Client: My target is an isochorismatase-like domain-containing protein from bacteria: MTSPVKRLRAETSALVVIDVQDRLLAKIPTAAALVANAGFLMDVAALLDVPVRATEQYPKGLGPTTPKLARRLPADLPAKTAFSCCGAGTFLEELEMLRRPSVVLVGMETHVCVAQTALDLLAAGLHVYLAVDALAARGRLDHDTAIRRLEQAGAVPTTVEAVAFEWTGDASHPKFKAVSGLVIARSAAAAT

My starting design is a 90-residue minibinder: QLFDYDNWTPEEEKDFKKFRKVGREVREEIEKRGIKNFEKAFKILKKLLKENNLKNFVKSEKFFVAFKMMDFVQKWVKPEDVKKYYKELL

Here is the predicted structure of the unmutated complex.
């Protein structure tokens, strides 16, 4: 029996941050939103003990992960020249060792590294979630088309706030106040 | 603040940038050489920290957090032993 996609739970999820590097961000119209939304979800993941993994595309030429996100991550991230994260050194082994059947993807570019990673993870039998407000590409057409393609392949479009609340699950959760505080701060920042 | 990672001095930013370069190089060596042993990876880290003049940064609380977060440390060192190895860097 292949279970349909269920609500995300923190204890069955991992978060993957794909190639959010300053030199790539410079070409992304929605870069500020991507960084803010990815950082928000990473903070929620830390509160709820959701493991986070990240990759860098050819950092010798494209530079490191943007500082705001890098401070939340290990210094020794896997690097790749493959577009799929599954071709990044020991990344796939590390992800498989987590034993987390659901993976939430954030990062860039939606139609390149994100899409190829999503397709590889779906083929590997994982449940793949796309936090679309924390995914980006240089052009809207590539971004929107990739989301539709990936949804047809079985990935689930969602947003960072939806993920945060699904991971929390219940307002009685011991960490609910901390998560809600992050949500309120995110809303306040957007209003300015 | 829940996550105080955005409150860094310019000097801390500069030292962390060098440390991230070191971390990337450590990972590259682990992968290229097929290193499966913490002690070999740790020797590489020690060498690269010295070569990049990071002795003062190593003494900071931010470095301890960054060291503890390193993938090869998380992978190969029990949580209770991390402080022991950190002290070997001082």
């Amino acid at each position: 029996m292949t279970s349909p996609v269920k609500r995300l739970r923190a204890e069955t999820s991992a978060l993957v941050v794909i190639d959010v590097q300053d030199r790539l961000l410079a070409k992304i119209p929605t870069a500020a939103a991507l960084v803010a939304n990815a950082g928000f979800l990473m903070d929620v993941a830390a509160l709820l003990d959701v493991p986070v993994r990240a990759t860098e595309q050819y950092p010798k030429g494209l530079g490191p992960t943007t500082p705001k996100l890098a401070r939340r991550l290990p210094a020794d991230l896997p690097a790749k020249t493959a577009f799929s994260c599954c071709g990044a050194g020991t990344f796939l082994e590390e992800l498989e060792m987590l034993r987390r059947p659901s993976v939430v993807l954030v990062g860039m570019e939606t139609h390149v590294c994100v899409a190829q990673t999503a397709l590889d993870l779906l083929a590997a039998g994982l449940h793949v979630y796309l936090a679309v407000d924390a995914l980006a590409a240089r052009g809207r057409l590539d971004h929107d088309t990739a989301i539709r393609r990936l949804e047809q392949a079985g990935a689930v479009p969602t947003t960072v706030e939806a993920v945060a609340f699904e991971w929390t699950g219940d307002a009685s959760h011991p960490k609910f106040k901390a998560v809600s505080g992050l949500v309120i701060a995110r809303s306040a920042a957007a209003a300015t | 603040q829940l996550f105080d990672y955005d409150n860094w001095t310019p000097e801390e930013e500069k030292d962390f940038k060098k440390f991230r370069k070191v971390g990337r190089e450590v990972r590259e060596e682990i992968e290229k050489r097929g290193i499966k042993n913490f002690e070999k990876a740790f020797k590489i880290l020690k060498k690269l920290l010295k070569e990049n003049n990071l002795k003062n940064f190593v003494k900071s609380e931010k470095f301890f957090v960054a060291f503890k977060m390193m993938d090869f440390v998380q992978k190969w060192v029990k949580p209770e032993d991390v402080k022991k190895y950190y002290k070997e860097l001082l």

Where does it sit?

Consultant: The structures and binding changes here are all computed, not measured. The binder's first helix lies along the target from Glu56 to Pro78. Binder Glu13, Arg24, Arg27 and Glu28 form salt bridges with target Arg71, Glu56, Glu94 and Lys60, respectively. Binder Tyr5, Trp8 and Phe16 gather around target Arg71, while the backbone of binder Asp71 and Phe72 hydrogen-bonds to target Asp76.

Client: In the first trial, do phenylalanine in place of Trp8, alanine in place of Gly23 and phenylalanine in place of Trp76 make the binder less effective?

Consultant: Yes, it is predicted to be less effective than the parent, meaning the best design so far. Binder Phe8 still rests against target Arg71, and Ala23 adds a methyl group against target Ala75 and Asp76. Binder position 76 has no stable contact either way, so the contacts do not explain the loss.

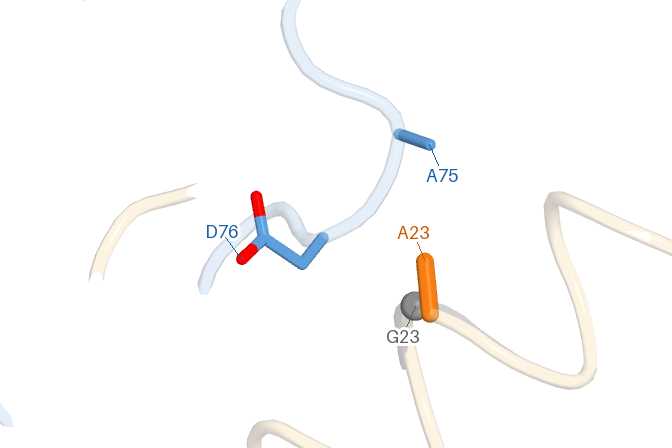
Alanine in place of binder Gly23 beside target Ala75 and Asp76, with the old residue gray, the new orange and the target's residues blue. These views use one predicted model apiece and draw its polar contacts as dashes; only those that persist from model to model count as bonds in the text.

Client: Is the binder worse than the parent with phenylalanine in place of Trp8 and glutamine in place of Arg24?

Consultant: Yes, it is expected to bind worse. Neutral Gln24 gives up the salt bridge to target Glu56 and the packing on Pro59, and binder Arg27 loses target Pro78. The missing charge pair is a plausible cause, though Phe8, still against target Arg71, may contribute.

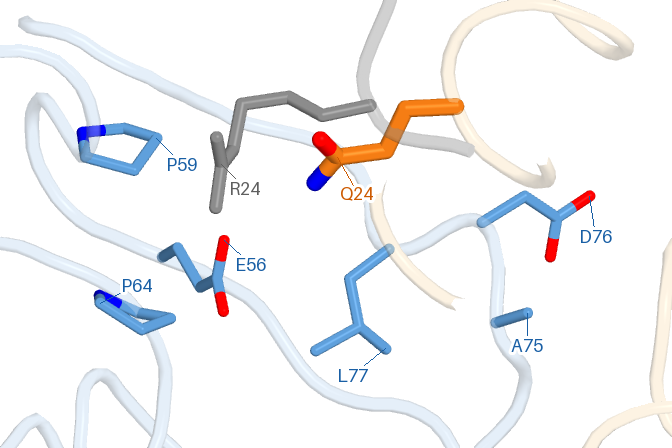
Glutamine in place of binder Arg24, with target Glu56, Pro59, Ala75 and Asp76.

Client: Are lysine in place of Gly23 and phenylalanine in place of Arg27 likely to strengthen binding?

Consultant: No, they are predicted to weaken it greatly, and the binder cannot be reliably placed. The parent's Arg27 lies along target Asp76 to Pro78, hydrogen-bonds to Asp76 and Thr90, and pairs with Glu94. Phenylalanine cannot supply those polar links, and lysine may crowd the space beside glycine.

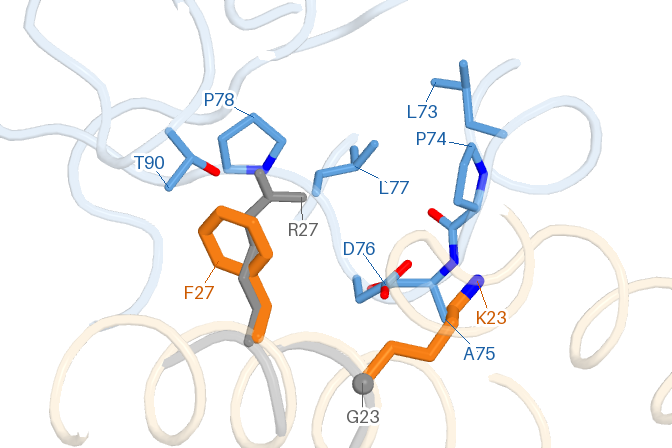
Phenylalanine in place of binder Arg27 and lysine in place of Gly23, laid onto the parent's pose near target Ala75 to Pro78 and Thr90.

Client: Do valine in place of Arg20 and asparagine in place of Arg24 render the binder less effective?

Consultant: Yes, less effective in the prediction. The parent's arginines reach target Glu56, Pro59, Pro64, Thr65 and Ala70. The variant sits differently, with Val20 against target Ser172 and Asn24 lacking a steady partner. These shorter side chains probably cannot hold the original patch.

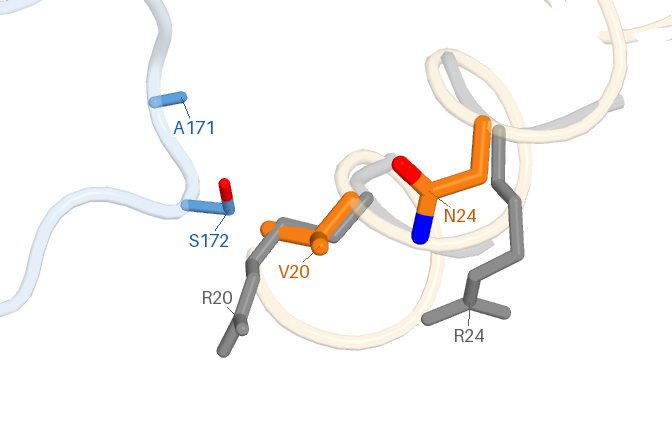
Valine in place of binder Arg20 and asparagine in place of Arg24, with the parent laid onto the new pose near target Ala171 and Ser172.

Client: Is the binder worse with glutamate in place of Tyr5 and methionine in place of Arg20?

Consultant: No, computed binding is about the same, so the parent stays. Glu5 only grazes target Arg71, losing tyrosine's packing and backbone hydrogen bond. Met20 loses the bond to target Thr65 but still covers Pro64 and Ala70, and binder Met69 gains target Arg72. This suggests that position 20 can do without a charge.

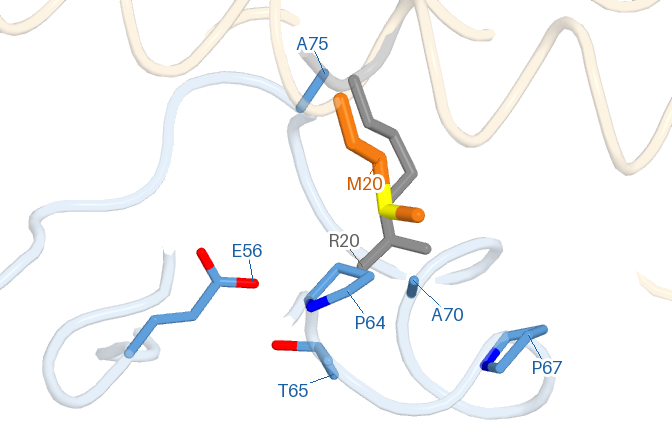
Methionine in place of binder Arg20, with target Pro64, Thr65 and Ala70.

Client: Are phenylalanine in place of Trp8, leucine in place of Arg24 and arginine in place of Met69 likely to strengthen binding?

Consultant: No, they are expected to weaken it. The binder shifts, and position 69 trades packing on target Leu73 for contacts that include hydrogen bonds to the backbone of Met42 and Arg72. Leu24 meets target Ala75 and Asp76 but cannot pair with Glu56, and binder Phe19, Arg20 and Arg27 each lose some packing. The new contacts apparently fail to repay those losses.

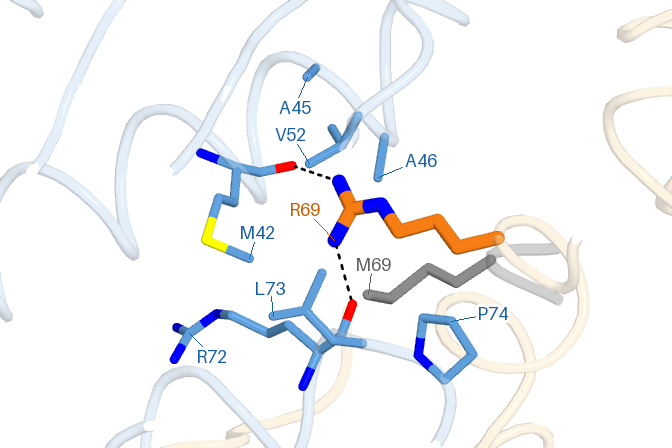
Arginine in place of binder Met69, with the parent laid onto the new pose near target Met42, Val52, Arg72 and Pro74.

Client: Do phenylalanine in place of Trp8, alanine in place of Gly23 and serine in place of Asp71 make the binder less effective?

Consultant: No, it is modelled as about equally effective, and the parent stays. Ser71 removes a negative charge near target Glu94 and adds a hydrogen bond to Asp76, although binder Met70 loses its contact there. Phe8 and Ala23 pack as in the first trial. A benefit from serine could be masked by the other two.

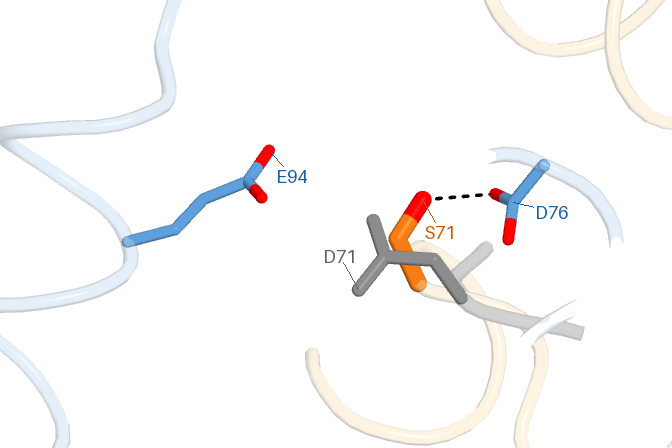
Serine in place of binder Asp71, with target Asp76 and Glu94.

Client: Is the binder worse than the parent with glutamate in place of Tyr5 and lysine in place of Met69?

Consultant: No, it is predicted to bind better, and both substitutions enter the new parent. Where methionine leans on target Leu73, Lys69 donates a hydrogen bond to the backbone of target Arg71. Position 5 moves from target Arg71 to Lys68, and binder Asp71 gains packing on target Pro74 and Asp76. Glu5 also appears in a neutral trial, so lysine seems the likelier contributor, though it is not isolated.

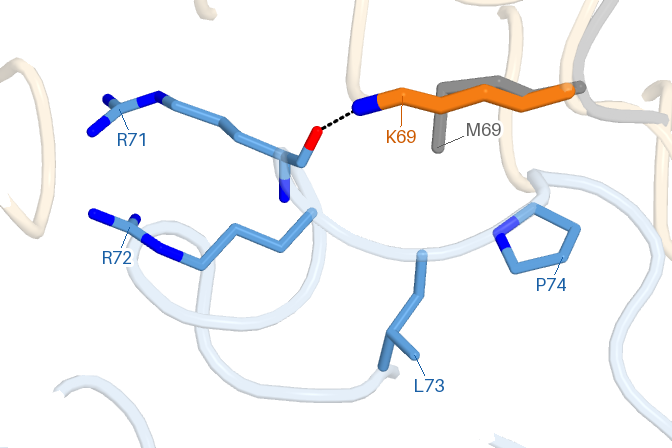
Lysine in place of binder Met69, with target Arg71 to Pro74.

Client: Are leucine in place of Phe3, lysine in place of Glu13 and leucine in place of Arg24 likely to strengthen binding?

Consultant: No, predicted binding is far weaker, with no trustworthy placement. In this parent, Phe3 nestles against a target patch including Val35, Gly39 and Arg72, while Glu13 and Arg24 pair with target Arg71 and Glu56. Neither salt bridge can survive, and Lys13 would face a like charge, which may account for much of the drop.

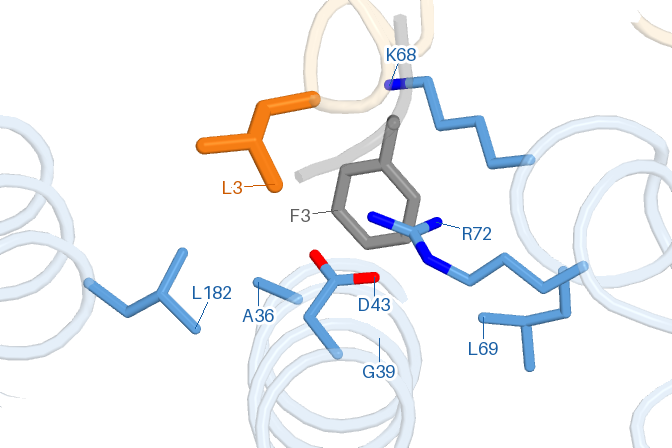
Leucine in place of binder Phe3, with target Ala36, Gly39, Lys68 and Arg72.

Client: Do tryptophan in place of Arg20 and lysine in place of Glu80 render the binder less effective?

Consultant: No, it is computed to be more effective, and both carry forward. The parent's Arg20 rests on target Ala70 and Ala75. Trp20 keeps those, spreads over Pro64, Thr65, Leu73, Pro74 and Leu77, and hydrogen-bonds to Glu56, which loses its salt bridge with binder Arg24. A broad ring with a hydrogen-bond donor suits this largely nonpolar hollow edged by an acid. Lys80 makes no lasting contact, so tryptophan is the probable, though unproven, source of the gain.

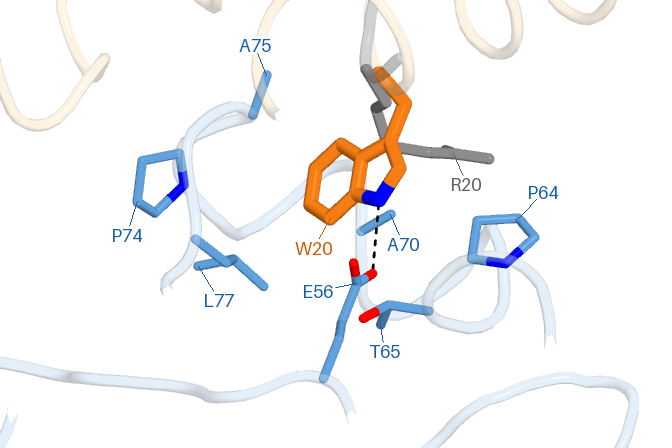
Tryptophan in place of binder Arg20, with target Glu56, Pro64, Ala70, Pro74 and Leu77.

Client: Is the binder worse with phenylalanine in place of Trp8 and lysine in place of Arg24?

Consultant: Yes, it is expected to bind worse. Lys24 keeps target Pro59 and restores the salt bridge to Glu56, but lacks the parent's backbone hydrogen bond with target Ala75. Phe8 stays on target Arg71, and binder Lys69 swaps target Leu73 for Arg72. Either substitution could be responsible, and regaining a charge pair evidently guarantees nothing.

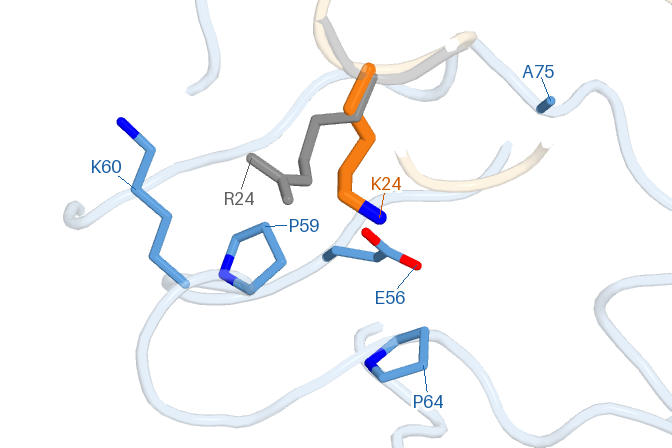
Lysine in place of binder Arg24, with target Glu56, Pro59 and Ala75.

Client: Are arginine in place of Glu13 and tyrosine in place of Lys69 likely to strengthen binding?

Consultant: No, they are predicted to weaken it sharply, leaving no dependable pose. Arg13 would turn an attraction to target Arg71 into repulsion. The parent's Lys69 bonds to that same residue's backbone while lying on target Leu73 and Pro74, a fit that a rigid ring may not reproduce.

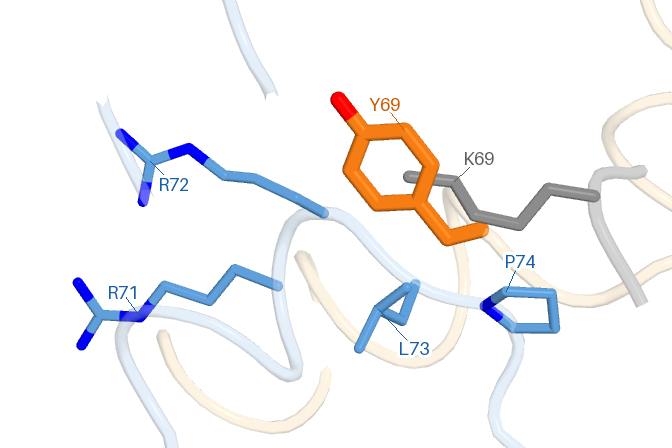
Tyrosine in place of binder Lys69, with target Arg71 to Pro74.

Client: Do isoleucine in place of Leu49, glutamine in place of Ala66 and serine in place of Asp71 make the binder less effective?

Consultant: No, it is modelled as more effective, and all three join the parent. Ala66 has no steady partner, whereas the longer Gln66 hydrogen-bonds to the target backbone at Arg71, Leu73 and Ala75. Ser71 replaces an acid near target Asp76 and Glu94 with a hydroxyl that bonds to Asp76. Binder Lys69 leaves target Leu73 and engages Arg72, while position 49 stays off the interface. Both new polar side chains plausibly help.

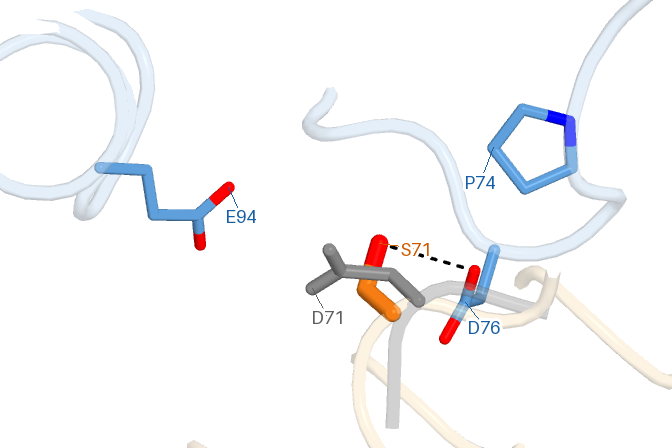
Serine in place of binder Asp71, with target Pro74, Asp76 and Glu94.

Client: Is the binder worse than this parent with valine in place of Gln66 and aspartate in place of Phe72?

Consultant: Yes, it is predicted to bind far worse, and its position becomes uncertain. Valine's side chain cannot make glutamine's hydrogen bonds to the target backbone. Binder Phe72 holds target Asp76 through its main chain, so aspartate there would bring two acids close and might also unsettle the binder's fold.

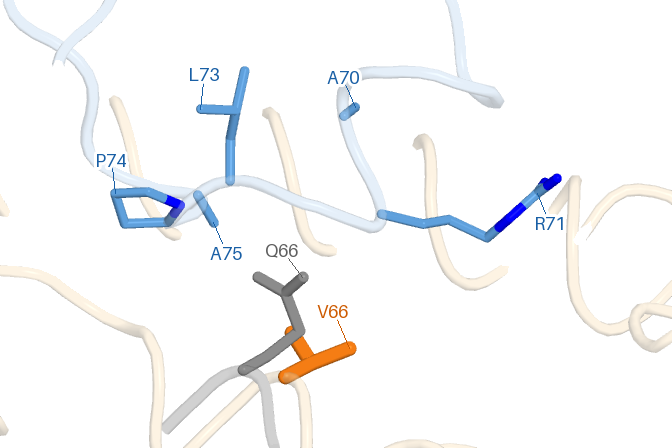
Valine in place of binder Gln66, with target Arg71, Leu73 and Ala75.

Client: Are phenylalanine in place of Leu2 and serine in place of Phe19 likely to strengthen binding?

Consultant: No, computed binding is much weaker. Leu2 only brushes target Leu47, and Phe2 finds no stable contact. Ser19 hardly reaches target Ala75, where the ring sits in the parent, and binder Gln66 loses its bonds to the target backbone. Phe19 may therefore help hold that neighbouring network in place.

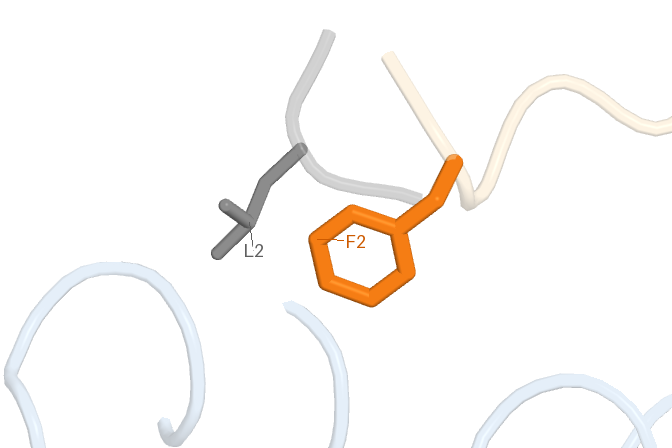
Phenylalanine in place of binder Leu2, with the parent laid onto the new pose and no target residue near enough to draw.

Client: Do histidine in place of Phe3 and glutamate in place of Trp8 render the binder less effective?

Consultant: Yes, less effective by prediction. His3 loses the packing on target Asp43. Glu8 replaces a ring against target Arg71 with a salt bridge, but binder Glu13, Gln66 and Lys69 all lose their bonds to that residue. The new pair seems to compete with the existing arrangement.

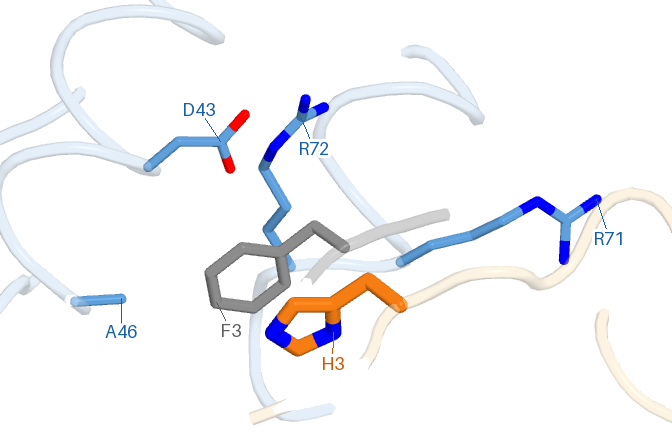
Histidine in place of binder Phe3, with target Asp43, Ala46, Arg71 and Arg72.

Client: Which design comes out best overall?

Consultant: The parent from the thirteenth trial: QLFDEDNWTPEEEKDFKKFWKVGREVREEIEKRGIKNFEKAFKILKKLIKENNLKNFVKSEKFFVQFKKMSFVQKWVKPKDVKKYYKELL

It carries Glu5, Trp20, Ile49, Gln66, Lys69, Ser71 and Lys80. Its interface is confidently modelled, and it is predicted to bind far better than the starting design.

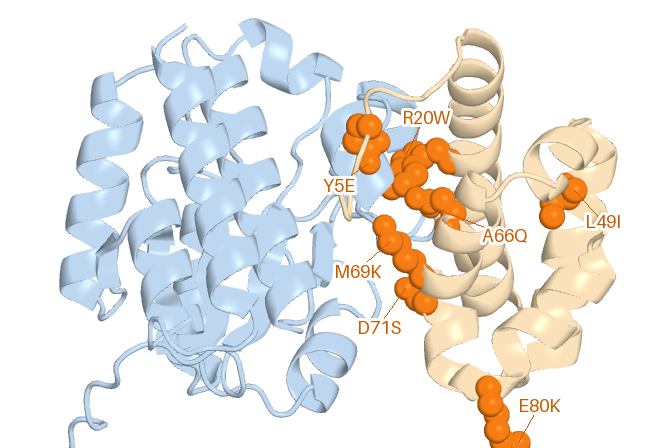
The final complex, with the target pale blue, the binder pale orange and side chains that differ from the start as orange spheres.

Client: What does this target want from a binder?

Consultant: The predictions favor a close grip on target Ala70 to Pro78, although substitutions always come in groups, so individual roles are inferred. On the binder, that means a large aromatic with a donor at 20, glutamine at 66 and lysine at 69 to reach the target backbone, and a small neutral hydroxyl at 71 beside target Asp76. They also favor keeping binder Trp8, Glu13 and Phe16 around target Arg71, Phe19 on target Ala75, Arg24 by target Pro59, and Arg27 paired with target Glu94.

They disfavor designs with a positive charge at binder position 13, an acid at 8 or 72, a small residue at 19, valine at 66, or added bulk at 23 together with the loss of Arg27. Every variant replacing Arg24 is predicted to bind worse, even with lysine, and none with phenylalanine at 8 improves on its parent.